The starting design is an antibody Fv modelled against a DUF3343 domain-containing protein from Clostridiaceae, with its loops resting on the target's strands and neighbouring loops.

Starting design: VH: DVQLQESGPSLVKPSQTLSLTCSVTGDSSRDRSWSWIRKFPGNRLEYMGYVTYSGSANYNPSLKSRISITRDTSKNQYYLDLNSVTTEDTATYYCANYNLDYWGQGTLVTVSA VL: DIVLTQSPATLSVTPGNSVSLSCRASQSVYNMLHWYQQKSHESPRLLIKYASDRESGIPSRFRGRGRGTRFRLSINSVETEDFGMYFCQQSYFLPPTFGGGTKLEIK

Target: MEEFYLLTFKNTHDAIGCEKLLKEKKLMLQIMPTPTSMTKSCGISIKVSKESIEEIKALINRNELSVKVIYLYIERQFTVINIDK

Predicted complex (target, then binder):
């Protein structure tokens, strides 16, 4: 059973920018289609590992990434996590 | 059929650590993450936290650093430790699967001097 | 963080009559709202998942509806085994949260 995080975006520009920055920082990522249950999001999402999530939250808090929603995936269920500001 | 059974003391003194065990029996390959929930007198339910297959845990911020949820996969057992209890921690404690589809029978823990 | 408000707190009904229970969320939880029944000395039992999907073995007299912030659980022709507590629970935001419950009791 997999535990991972999914980053969703308002638009493709933000998704591409996120991919670029995560690669520069050598953080593991996987591009995937946005699940249909996540309405009003860009069709591109980025799967990241649990080991990377705290650094990614820090990047978001510093406005280095524009992420719409972070989902946690456990037991075949997505749940929104809060991004503290 | 998956069955969950909570076990542990029914009485704990203030300032001590409340320690409970959830024993899982039956075949359940689809649910490998487990939750703890408690129900206070007056019927208020509070989600406490979970532990995943990999041993990652996450806790309700309301419990701050008092809570620890761990697992022993070889025994199919999951553990709740709640430190520094007060009478406000008197509740019925349940274990359940992560998605809260099925629950144990619950165990009442009273915190009293 | 997400507050679920259930009303009424107590609902008295004569068996055979129908009732409707309300759950309101402080923010949209989409359809990620679930209903549980808890009878005296029992653990919670999942009735309805994702606002409207009855769990296996749940009688068809139980029906859920709603989306966003407003949800209802209907029980057509209440039976004597239906008396007890009913809770709503949201799973869209961590941590999951529960409503304060509605007690369904015999009139």

Heavy- and light-chain residues carry the prefixes H: and L:, target residues carry none, and numbering is sequential along each chain. The heavy chain surrounds I74 and E75 and hydrogen-bonds to E3 and K50, while the light chain contacts Q77 and pairs with the backbone of V80. All structures and effects on binding described here are computed predictions, not laboratory measurements.

The first candidate swaps R to S at position H:30 and L to V at L:94, and predicted binding is weaker. Serine removes a like charge near R76, while valine shortens a side chain resting on T79 and I81. The complex cannot be placed reliably, leaving the cause open.

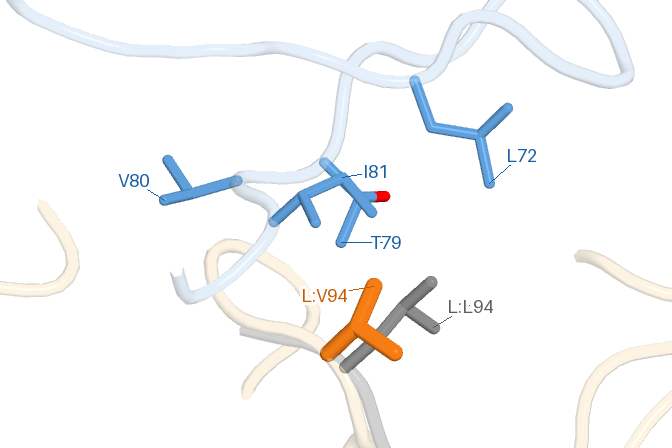
The L to V swap at L:94 near T79, V80 and I81, with the old side chain gray, the new one orange and target residues blue. Here and below, any dashes link polar atoms that lie close in one sampled model; the text goes by what most predictions agree on, which may be fewer bonds.

Changing R to E at H:32 and S to G at L:91 is predicted to be harmful. H:R32 originally touches M1 and makes a backbone hydrogen bond with E75, whereas L:S91 only grazes the target. No clear pose emerges, but glutamate may be repelled by E75.

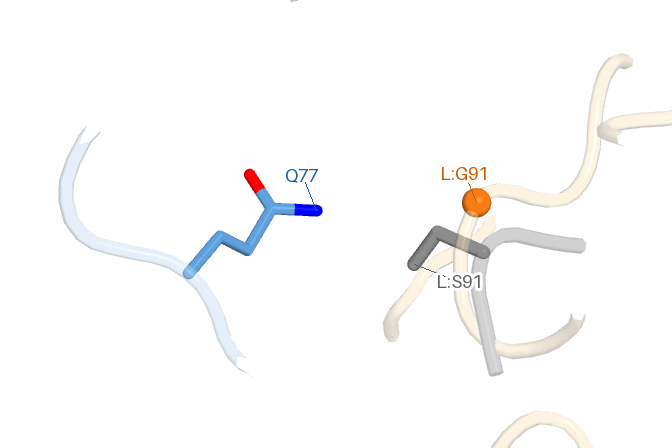
The S to G swap at L:91, beside Q77.

With S to Y at both H:29 and L:91, computed binding goes down. H:S29 has no lasting contact, and L:S91 skims Q77, F78 and T79. A ring might crowd that strand, though the new arrangement is uncertain.

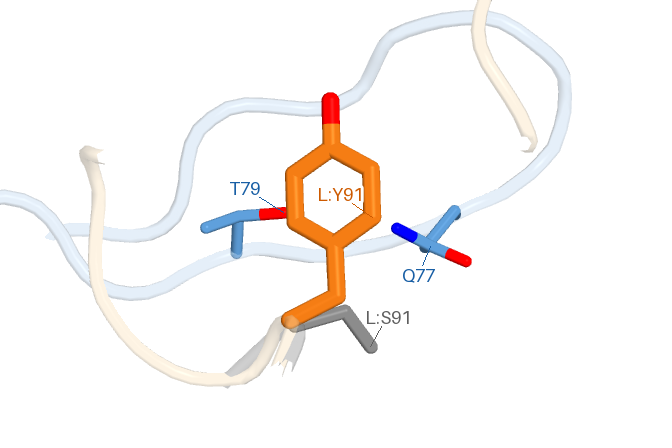
The S to Y swap at L:91, laid onto the earlier pose near Q77 and T79.

Pairing S to Y at H:29 with N to D at H:99 lowers predicted affinity. H:N99 hydrogen-bonds to the E75 backbone. Aspartate lacks the amide's donor and brings negative charge near a glutamate, a plausible penalty, although no dependable pose confirms it.

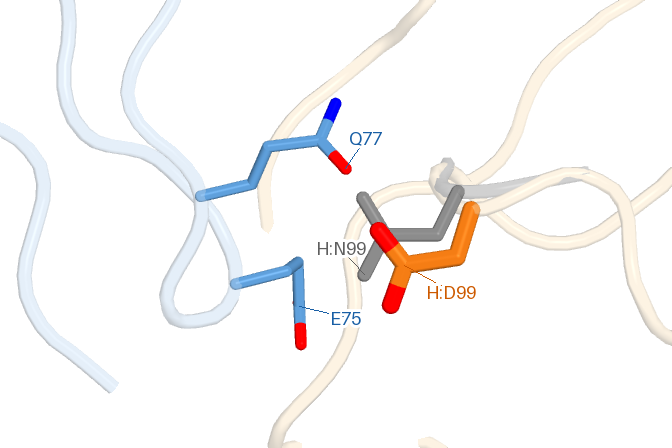
The N to D swap at H:99, laid onto the earlier pose near E75 and Q77.

The next candidate combines S to N at H:33, Y to H at L:92 and F to W at L:93, and the modelled interaction gets weaker. The original serine hydrogen-bonds to E75, and both original rings lie against V80. Either patch could be disturbed, as the new contacts are unresolved.

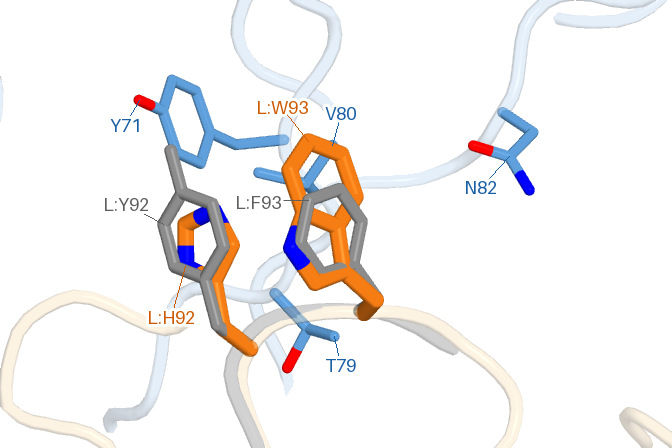
Y to H at L:92 and F to W at L:93, laid onto the earlier pose near Y71, V80 and N82.

Swapping Y to I at H:50 and T to G at H:52 weakens predicted binding. This removes a ring against I74 and a hydroxyl bonded to E3. Both losses could matter, but the candidate has no well-defined placement.

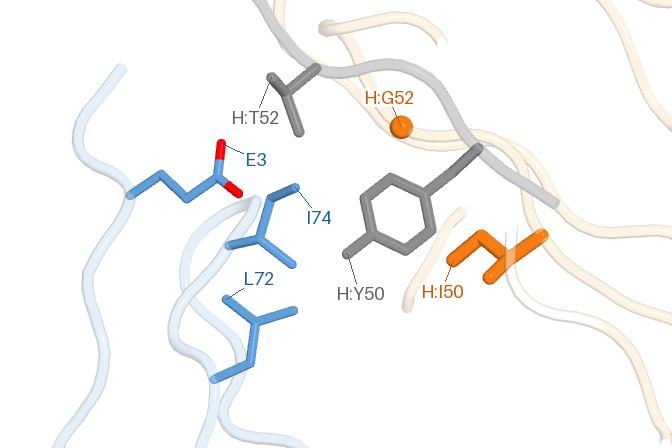
Y to I at H:50 and T to G at H:52, with E3, L72 and I74.

With N to K at H:99 and F to K at L:93, predicted affinity is much higher. H:K99 keeps the bond to the E75 backbone and adds packing against E75 and Q77, while L:K93 still covers V80 and gains a hydrogen bond to N82. Lysine's long stem and charged tip may suit both sites, though neither swap is isolated. Elsewhere, H:T52 reaches I74 and H:S56 bonds to E3, while L:M32 leaves Q77 and L:Y92 loses its bond to Y71. Both swaps carry forward, displacing the starting sequence as the best design so far.

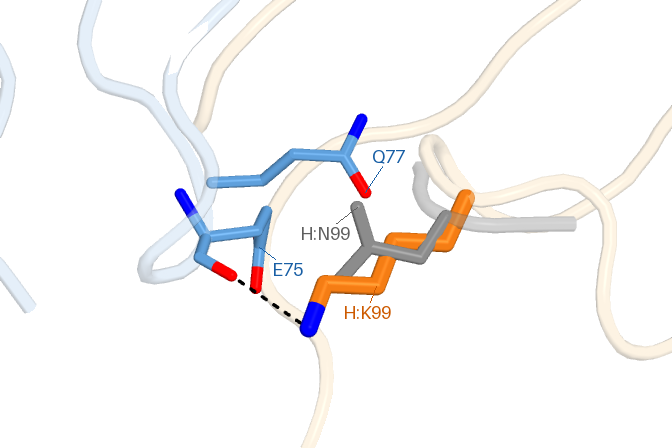
The N to K swap at H:99, with E75 and Q77.

Changing R to Y at H:32, T to V at H:52 and K back to N at H:99 makes computed binding drop sharply. No trustworthy pose remains. Valine cannot reproduce threonine's hydrogen bond to E3, and removing positive charge around E75 may add to the cost.

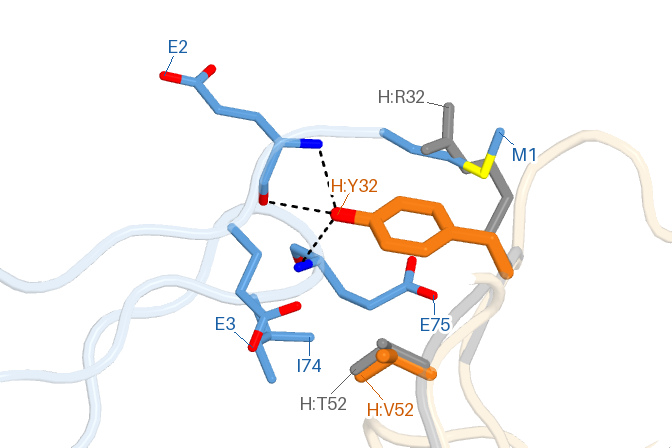
R to Y at H:32 and T to V at H:52, with M1, E3, I74 and E75.

Together, D to V at H:31, S to K at H:54 and Y to R at H:98 are predicted to be very harmful. Valine removes a like charge near E75, but lysine introduces one where serine bonds to E3 and K50, and the ring against I74 and E75 disappears. With the geometry unsettled, these are only possible causes.

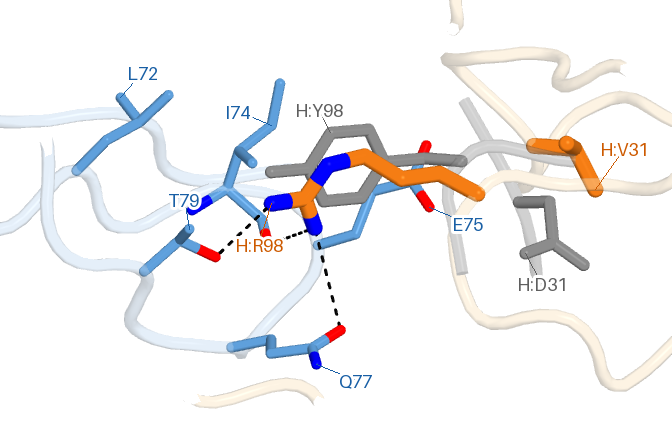
D to V at H:31 and Y to R at H:98, with I74, E75 and Q77.

For Y to H at L:50 and L to W at L:94, predicted binding is weaker. Tryptophan preserves leucine's contacts with T79, V80 and I81, but the shorter histidine loses tyrosine's hydrogen bond to Q77. L:K93 also releases N82, so lost polar contacts may explain the decline.

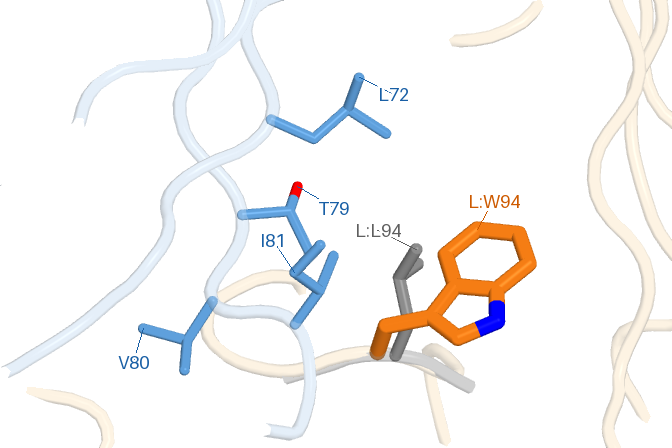
The L to W swap at L:94, with T79, V80 and I81.

Swapping T to S at H:52, Y to N at L:30 and N to D at L:31 is predicted to be helpful. Serine keeps the hydrogen bond to E3 but sheds threonine's packing. Neighbouring H:Y53 now settles against M1 and E2 and bonds to the M1 backbone, perhaps because it has more room. L:30 trades a faint contact with T39 for one with S37, and L:31 still has no stable partner. All three swaps are kept, their separate contributions unknown.

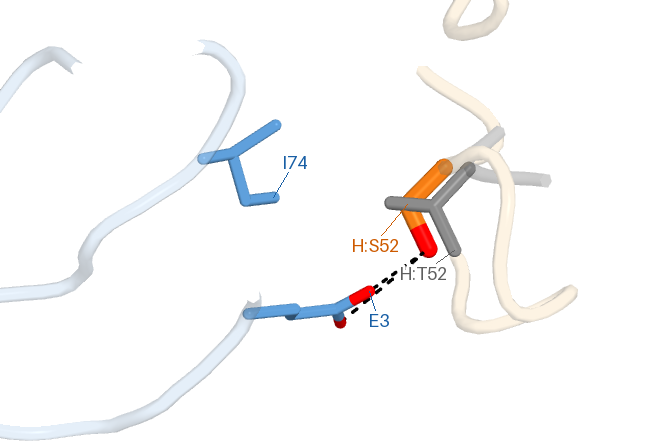
The T to S swap at H:52, with E3 and I74.

After R to L at H:32 and Y to L at L:92, the modelled interaction gets much weaker. The arginine contacts M1 and E75, and the tyrosine lies against V80 while pairing with its backbone. Leucine could in principle keep the backbone bonds, suggesting that charge or ring shape matters, but the new pose is unreliable.

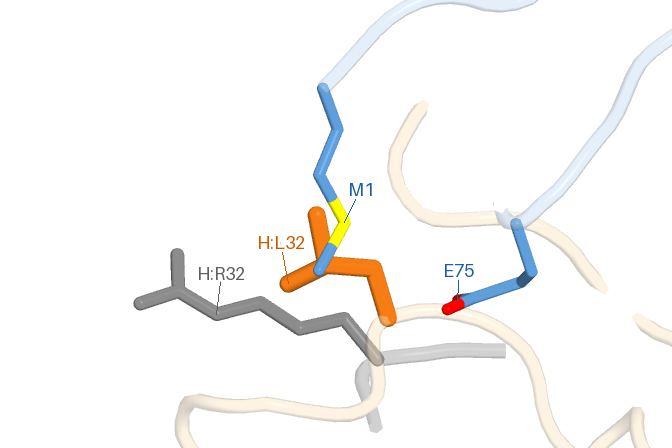
The R to L swap at H:32, laid onto the earlier pose near M1 and E75.

A candidate with S to Y at both H:33 and H:52 has far lower predicted affinity. H:Y33 abandons serine's hydrogen bonds with E75 for contacts with E3 and I74, while H:Y52 loses E3 and merely brushes K50. H:Y53 also leaves M1 and E2, suggesting that the added rings are too bulky here.

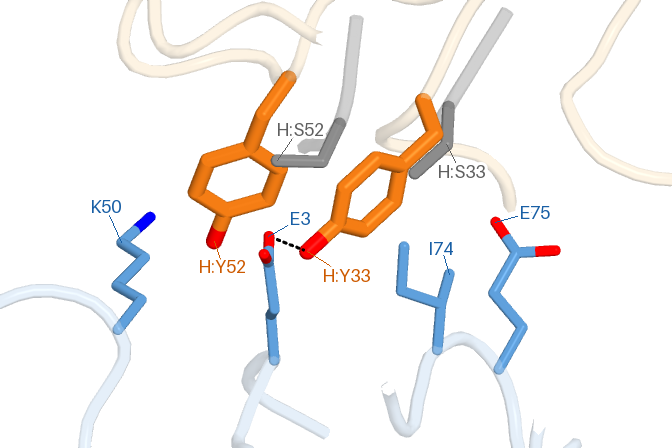
The S to Y swaps at H:33 and H:52, with E3, K50, I74 and E75.

With S to W at H:54 and Y to N at L:92, computed binding falls steeply. Tryptophan may not fit where serine bonds to E3 and K50, and asparagine offers V80 less surface than tyrosine. No convincing pose is available to separate these explanations.

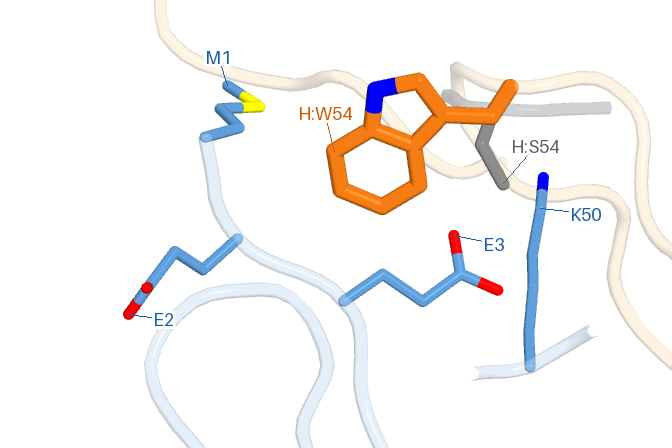
The S to W swap at H:54, laid onto the earlier pose near E3 and K50.

Changing Y to N at H:50 and L to I at L:94 leaves predicted binding much weaker. Isoleucine retains leucine's contacts, whereas asparagine loses the ring's packing against L72 and I74, and H:S56 no longer bonds to E3. Uncovering that hydrophobic patch seems the likelier cause.

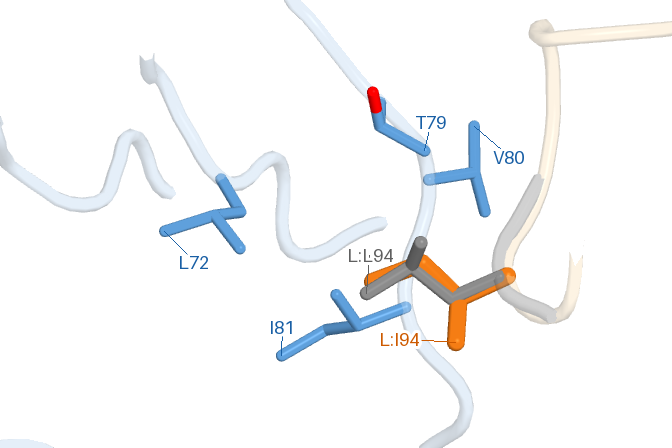
The L to I swap at L:94, with L72, T79, V80 and I81.

With S to V at H:29 and M to K at L:32, the modelled interaction gets stronger. L:K32 exchanges methionine's packing against Q77 for a hydrogen bond to the F78 backbone, plausibly the useful change, since H:V29 makes no persistent contact. H:R32 gains a salt bridge with E75, and H:Y53 reaches I74 and the E75 backbone. Hydrogen bonds are lost from H:Y53 to M1, H:S56 to E3 and H:K99 to E75. Both swaps are retained.

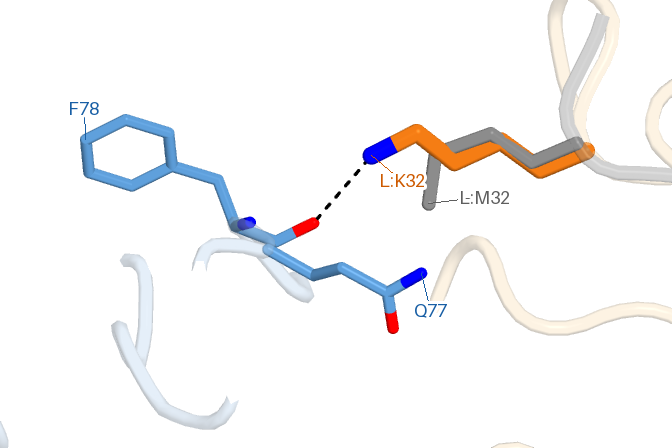
The M to K swap at L:32, with Q77 and F78.

This candidate is the best overall, with a confidently modelled interface and much stronger predicted binding than the start. It carries H:V29, H:S52, H:K99, L:N30, L:D31, L:K32 and L:K93.

Final design: VH: DVQLQESGPSLVKPSQTLSLTCSVTGDSVRDRSWSWIRKFPGNRLEYMGYVSYSGSANYNPSLKSRISITRDTSKNQYYLDLNSVTTEDTATYYCANYKLDYWGQGTLVTVSA VL: DIVLTQSPATLSVTPGNSVSLSCRASQSVNDKLHWYQQKSHESPRLLIKYASDRESGIPSRFRGRGRGTRFRLSINSVETEDFGMYFCQQSYKLPPTFGGGTKLEIK

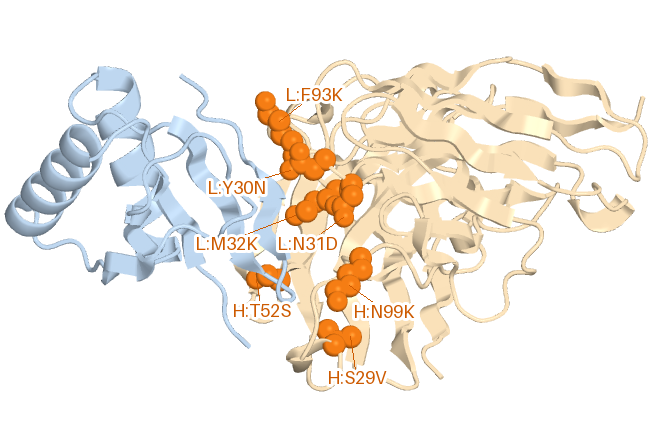
The whole final complex, with the target pale blue, the binder pale orange and side chains that differ from the start as orange spheres.

Because every candidate combines swaps, preferences at single positions remain inferences. The predictions favor positive side chains around E75 and Q77, supplied by H:R32 and H:K99, and long hydrogen-bond donors at L:32 and L:93 to reach the F78 backbone and N82. They favor small hydroxyl residues at H:33 for E75, and at H:52, H:54 and H:56 for E3 and K50. Tyrosines at H:50, H:53 and H:98 cover the patch around I74, L:Y50 bonds to Q77, and L:Y92 and L:L94 combine packing with backbone pairing at V80. The predictions argue against adding acidic residues near E75, placing bulky side chains at the serine sites, or giving up the interface tyrosines.